Substitutions in a minibinder against the COG3617 prophage antirepressor

The target is the COG3617 prophage antirepressor: MNTQLKPLANPFNFEALEVRTATDANNEVWFCAKDVCSVLDISWNGLDTLENMPENWKLVWKLPTSFGEKDTYFINEAGLYFLIFRSNKPKAKEFATWVCEEVLPTIRRQGFFGTLNPRDYRAIATDITKLTTALIHSKNVFEIKTLVPQLKTLHNLIGSKMPPLEMITADIQQHDLFLEG

The starting binder is: MTQRELARELIEEAAETIEEHGPRVAPALLYTVEERLAQIFDDPEVLQEFIDAARTEFERVARERAQ

Predicted structure:
């Protein structure tokens, strides 16, 4: 039905922008570099404008015109972000600031940015329960050393605290529930 | 799925796990469920309602399984 590319969470709005785009065989979107520079108030000097960009972020595409085919430079999504970070335009600076102040630090602290849908959250919670139960029953040091990092990873994915190791790897008293306060 | 439905499912799964594996797993599962309930609910009265429900249910199931 609708085969649309889904942008990252609130990265930018291109619907009102006059930027030529194309889709490659892998369904990746490419953006006309000159049009992007125009929108971002970056002076376009042909390929020199893109010289600090890795080669796999650039593509030359022949576009038809009334007078034949013309070589036109395109950049991928990474190249687009690279140019956005160069721009002094207020909207580009707002995006760059948000990425630097919120998106990247959140990914560093939690391992991802955005919210998990309830189904994925529930599936991870089930896996946490299974690993916790396995750790409580394990007497194998190798198994414990293997599972503890995995359990920690799952807790990080949902932003929760892992129980103290002494609760899940030793001496959890089955009938001693009334001692916790 | 609503927040209350999610919370009930988390409590039910943990209670079933305590039934299957015995009361020894109950303290760690309660700890984990309480952390998740705190993530789900901002209203402290609703949060306390579900924490109390989880504690009551886990204590009941753990006691019955131990017998």

All structures and binding effects described here are inferred by computation, not observed in experiments.

The first step, P27→W, is predicted to be strongly deleterious. Binder P27, in helix 2, only grazes target M167, and with tryptophan there is no reliable model of the complex. The large ring may not fit, or proline may help shape the helix. The starting binder remains the template, the best design so far, on which the next step builds.

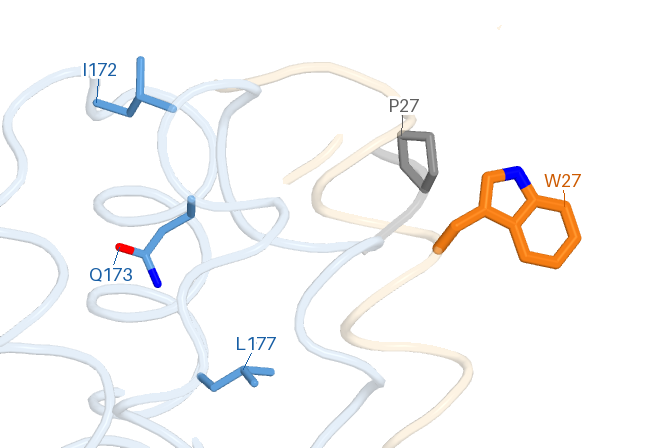
P27→W with target I172, Q173 and L177, showing the old side chain in gray, the new one in orange and target residues in blue. Each close-up shows one of several predicted models, with close polar atoms joined by dashes; the text follows the consensus of the predictions, so the two can differ.

Y31→F/I40→L is predicted to be beneficial and becomes the template. In helix 2, Y31 lies against target P163, P164 and M167, while F31 lies along target K161 through P164. Dropping the hydroxyl plausibly suits this largely nonpolar patch. Binder position 40 has no consistent contact before or after, though it could still contribute. Binder R24 loses its hydrogen bond to the backbone of target I136.

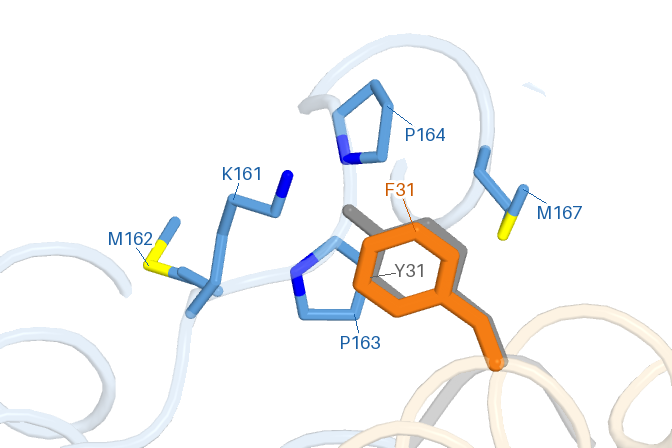
Y31→F with target K161, M162, P163, P164 and M167.

L10→I/E13→T, in helix 1, is predicted to diminish binding sharply. L10 sits lightly against target Y121, R122 and A125, while E13 forms a salt bridge with target R122 and a hydrogen bond with target T126. The variant cannot be placed reliably. Both new residues are beta-branched, which may weaken the helix.

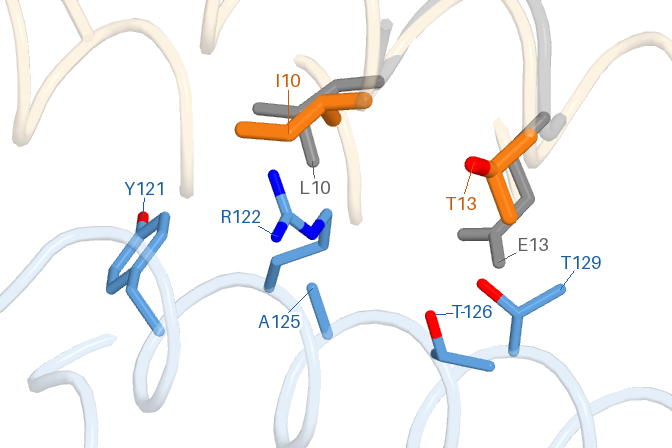
L10→I/E13→T with target Y121, R122, A125, T126 and T129.

For L10→M/L29→D, the predicted effect is strongly deleterious. Besides altering the light contact at position 10, this step replaces a helix 2 leucine that rests on target T129. No dependable complex emerges. Burying a carboxylate in place of leucine is a likely cost, although the two substitutions are not separated.

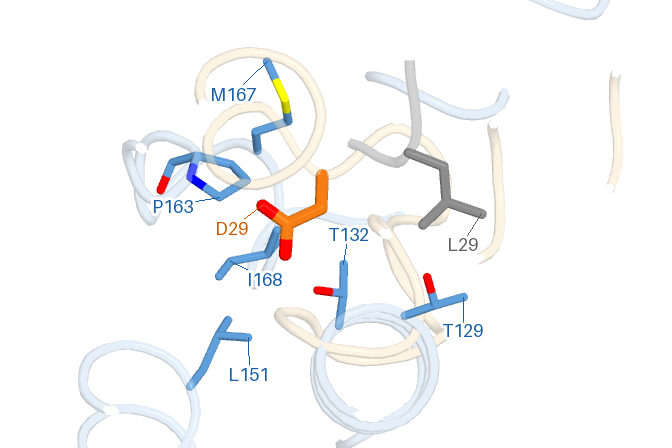
L29→D, overlaid on the template's pose, with target T129, T132, L151 and M167.

Q39→M/R63→F is predicted to diminish binding. Q39, in helix 2, hydrogen-bonds to target Y121 and the backbone of target I158 and G159. Methionine instead touches target Q110, G159 and S160, perhaps a poor exchange for those bonds, even though binder R24 regains its own. Position 63, in helix 3, makes no lasting target contact either way.

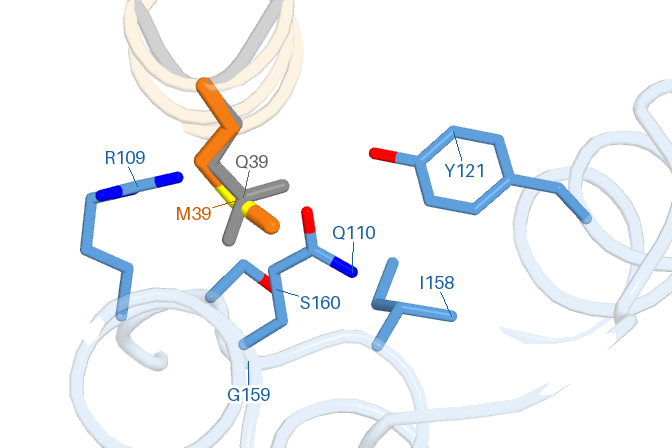
Q39→M, with the template overlaid on the new pose, near target Q110, Y121, I158, G159 and S160.

T32→E/E35→M, in helix 2, is predicted to boost binding greatly and becomes the template. T32 hardly reaches the target, whereas E32 hydrogen-bonds to target T132 and H155 and lies against P163. M35 has a looser contact with target K161 than E35 does. Binder R24 recovers its backbone bond, and binder L29 now also meets target T132. The new hydrogen bonds at position 32 are the likeliest explanation, but neither substitution is tested alone.

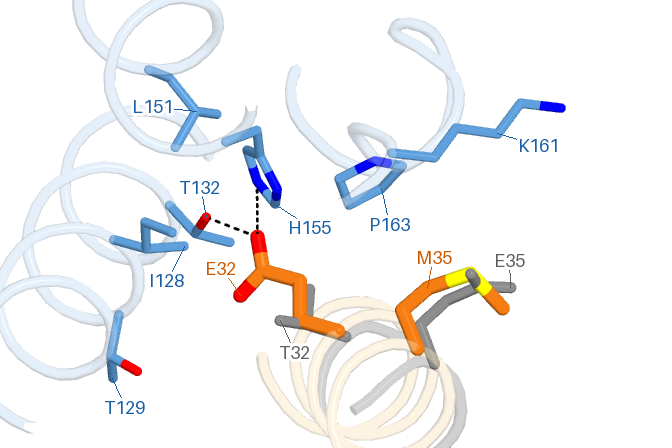
T32→E/E35→M with target I128, T132, H155, K161 and P163.

E9→Y/E32→F is predicted to be highly deleterious. It removes the salt bridge from E9, in helix 1, to target R122, along with both E32 hydrogen bonds, and leaves the binding mode uncertain. A bulky ring with no polar atoms probably makes a poor partner for target T132 and H155.

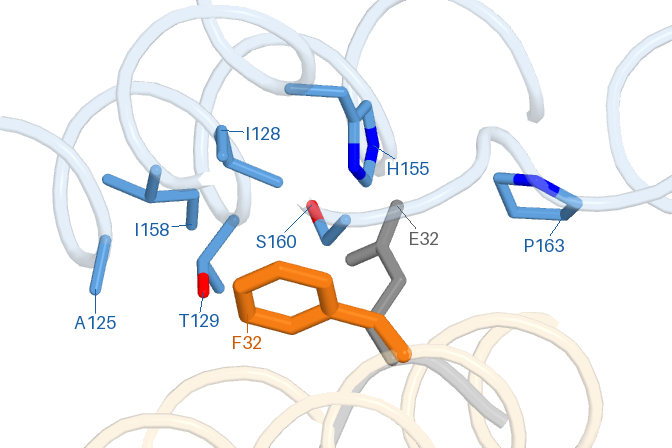
E32→F with target I128, T129, H155 and P163.

With E9→K/E32→Q, predicted binding is greatly diminished, and again no trustworthy complex results. Lysine would put a positive charge beside target R122. Glutamine keeps glutamate's reach but lacks its charge, which may matter near target H155. Either substitution could be responsible.

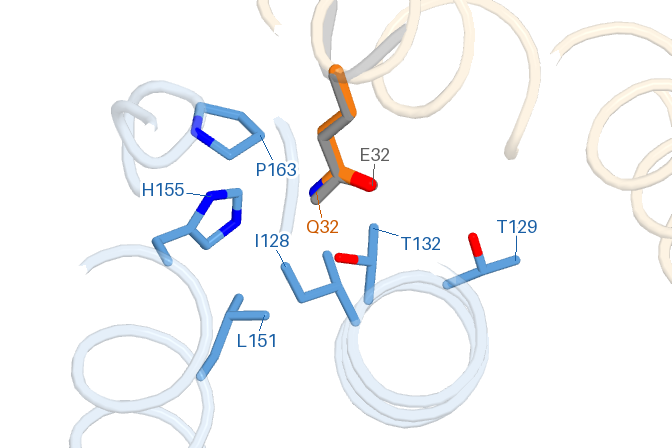
E32→Q, overlaid on the template's pose, with target I128, T132, H155 and P163.

A28→M is predicted to diminish binding severely. A28, in helix 2, sits against target M167, and the methionine variant has no well-defined placement. This suggests that the surfaces meet too closely here for a long side chain.

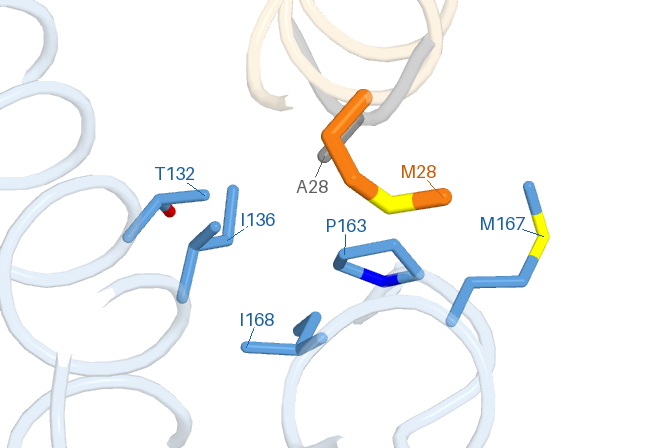
A28→M with target T132, I136, P163, M167 and I168.

R36→M is predicted to boost binding and is carried into the template. R36, in helix 2, contacts target Y121 and A125, and methionine keeps both while adding target I128 and I158. An uncharged, flexible chain appears to suit this hydrophobic patch better. Nearby, binder M35 settles against target K161, and binder Q39 rests on target G159 but loses its hydrogen bonds to Y121 and I158.

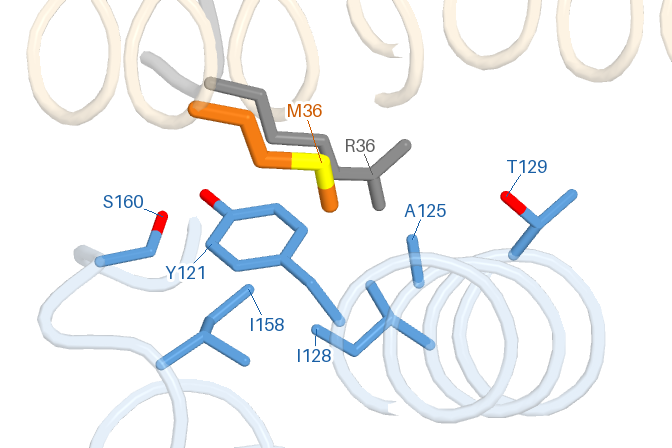
R36→M with target Y121, A125, I128 and I158.

The step L10→F/V25→R is predicted to be very deleterious. V25, in helix 2, makes a hydrophobic contact with target I136, where a long, charged arginine may fit badly. Phenylalanine could also crowd binder position 10. Without a reliable model of the complex, the cause stays open.

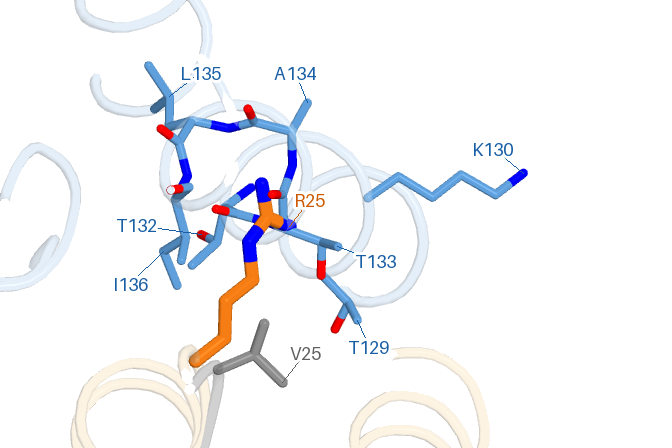
V25→R, overlaid on the template's pose, with target T129, T132, T133 and I136.

V25→E/M36→S is predicted to diminish binding drastically. The bound arrangement is uncertain, but glutamate would bring a charge against target I136, and serine is probably too short and polar to replace methionine among target Y121, A125, I128 and I158.

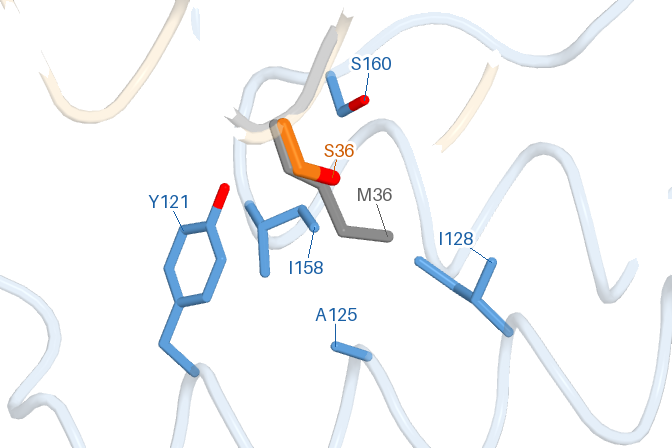
M36→S, overlaid on the template's pose, with target Y121, A125, I128 and I158.

A28→P/E32→D is predicted to be deleterious. Proline keeps the contact with target M167 and adds T132, I136 and I168. Aspartate retains the hydrogen bonds to target T132 and H155 but fits less snugly against them. The shorter acid, or strain from a second proline directly after binder P27, may outweigh the added contacts.

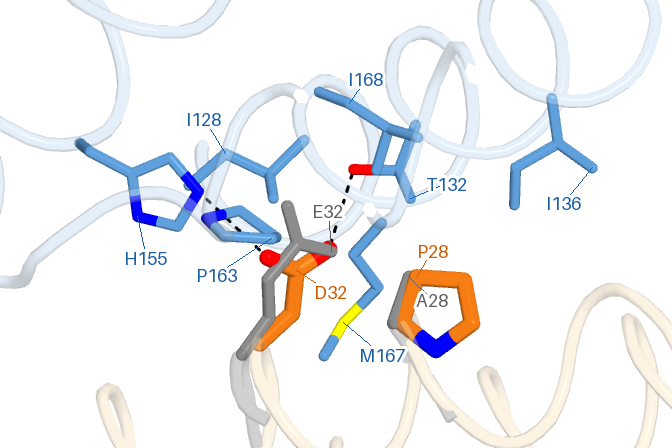
A28→P/E32→D with target T132, I136, H155, M167 and I168.

R24→S is predicted to be neutral, so the template keeps arginine. R24, early in helix 2, touches target I136, hydrogen-bonds to its backbone and forms a salt bridge with target D171. Serine only brushes target I136 and H137, so arginine's interactions appear to add little overall, perhaps because water competes for them.

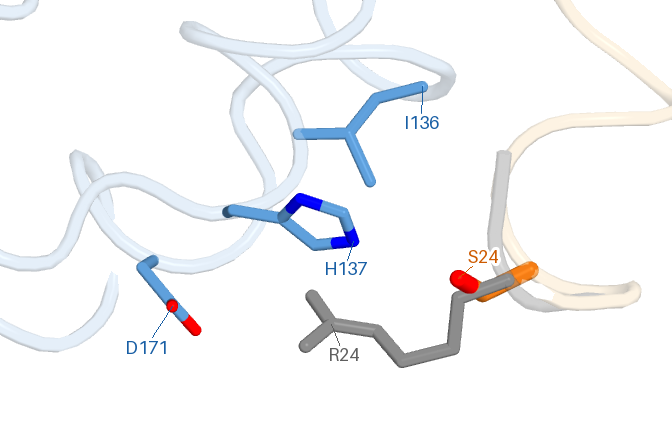
R24→S with target I136, H137 and D171.

For A28→L/Q39→D, the prediction is strongly deleterious. Leucine reaches beyond target M167 to T132, P163 and I168, but binder F31 loses target M162. Where Q39 rests on target G159, aspartate makes only faint contacts. Bulk at position 28 may disturb the neighboring fit, consistent with A28→M, and an acid may be unfavorable near the target's backbone carbonyls.

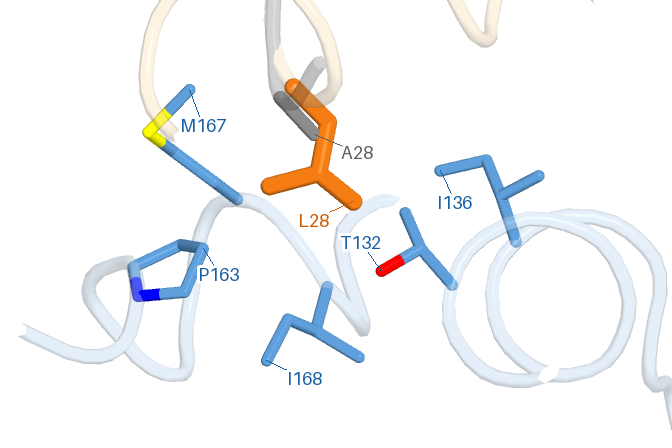
A28→L with target T132, I136, P163, M167 and I168.

P27→V/L29→I is predicted to diminish binding greatly. Valine, like proline, only skims target M167. Isoleucine, however, loses leucine's contacts with target T129 and T132 and scarcely reaches T133. Binder E13 and M36 also fit less closely against target R122 and Y121, respectively, although M36 gains a backbone hydrogen bond to Y121. The two beta-branched residues may shift how helix 2 sits.

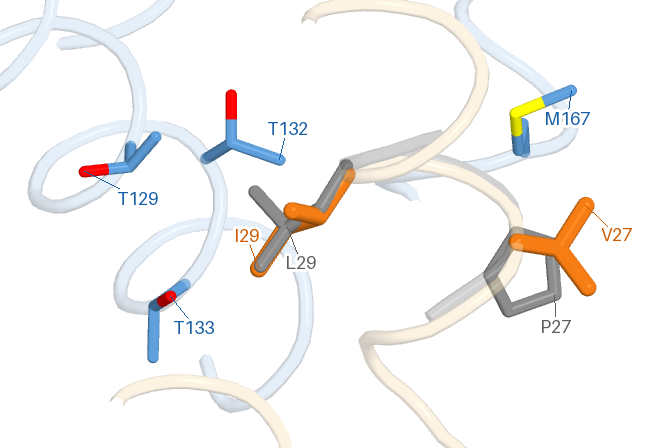
P27→V/L29→I with target T129, T132, T133 and M167.

E9→L/E13→D is predicted to leave binding about the same, and the template stands. L9 still touches target R122 without the salt bridge, while D13 keeps its bridge to R122 but loses target T126. Binder L10 gains contact with target Y121 as binder T17 loses target T129. This face of helix 1 seems able to trade one contact for another.

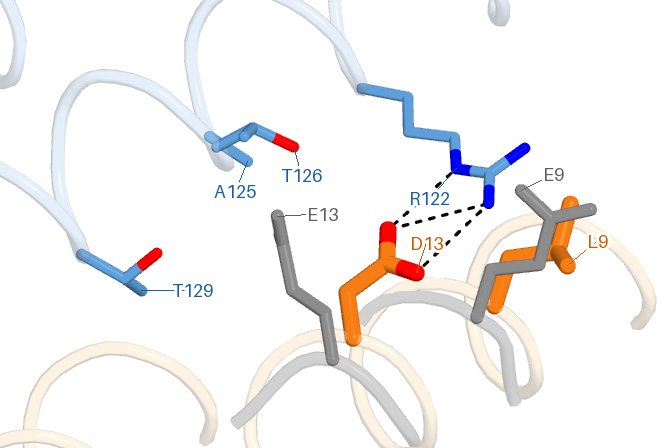
E9→L/E13→D with target R122, A125, T126 and T129.

The predicted effect of M1→W/E13→Y is neutral, and neither substitution is kept. At the binder's N terminus, tryptophan retains methionine's contact with target P118 and adds R122. Y13 gives up glutamate's salt bridge and hydrogen bond to lie against target T126 and T129. The added surface contact may offset the lost polar interactions.

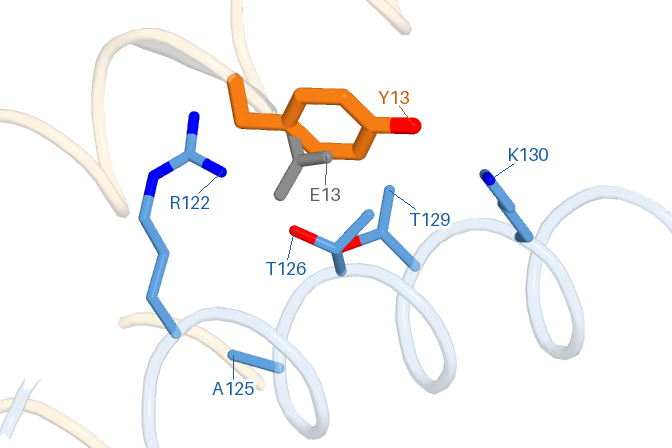
E13→Y with target R122, A125, T126, T129 and K130.

The best design overall carries Y31→F/T32→E/E35→M/R36→M/I40→L. It is predicted to bind far better than the starting binder, with a confidently modelled interface. Its sequence is: MTQRELARELIEEAAETIEEHGPRVAPALLFEVEMMLAQLFDDPEVLQEFIDAARTEFERVARERAQ

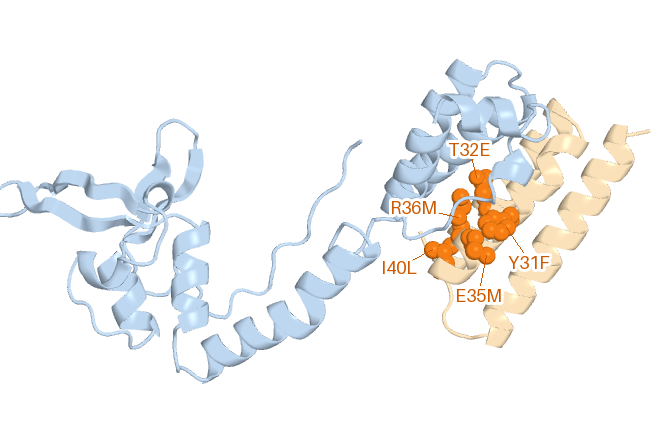
The final complex, with the target in pale blue, the binder in pale orange and the substituted side chains as orange spheres.

The predictions favor a binder whose helix 2 places close-fitting nonpolar residues around one acid. That acid is E32, reaching target T132 and H155, although its substitutions all come paired with others. Around it, the favored binder residues are methionine at 36 for target Y121, A125, I128 and I158, phenylalanine at 31 for the target's P163 and P164 patch, leucine at 29 for target T129 and T132, and valine at 25 for target I136. Position 28 is best kept small against target M167, with proline before it.

There is more freedom at binder positions 1, 9, 13 and 24, where some substitutions are predicted to be neutral even when they remove a salt bridge. The predictions argue most directly against bulk at 27 or 28. On the weaker evidence of paired substitutions, they also disfavor charge at 25 or 29, beta-branching at 29, replacing L10 or Q39, shortening or neutralizing E32, and a small polar residue at 36.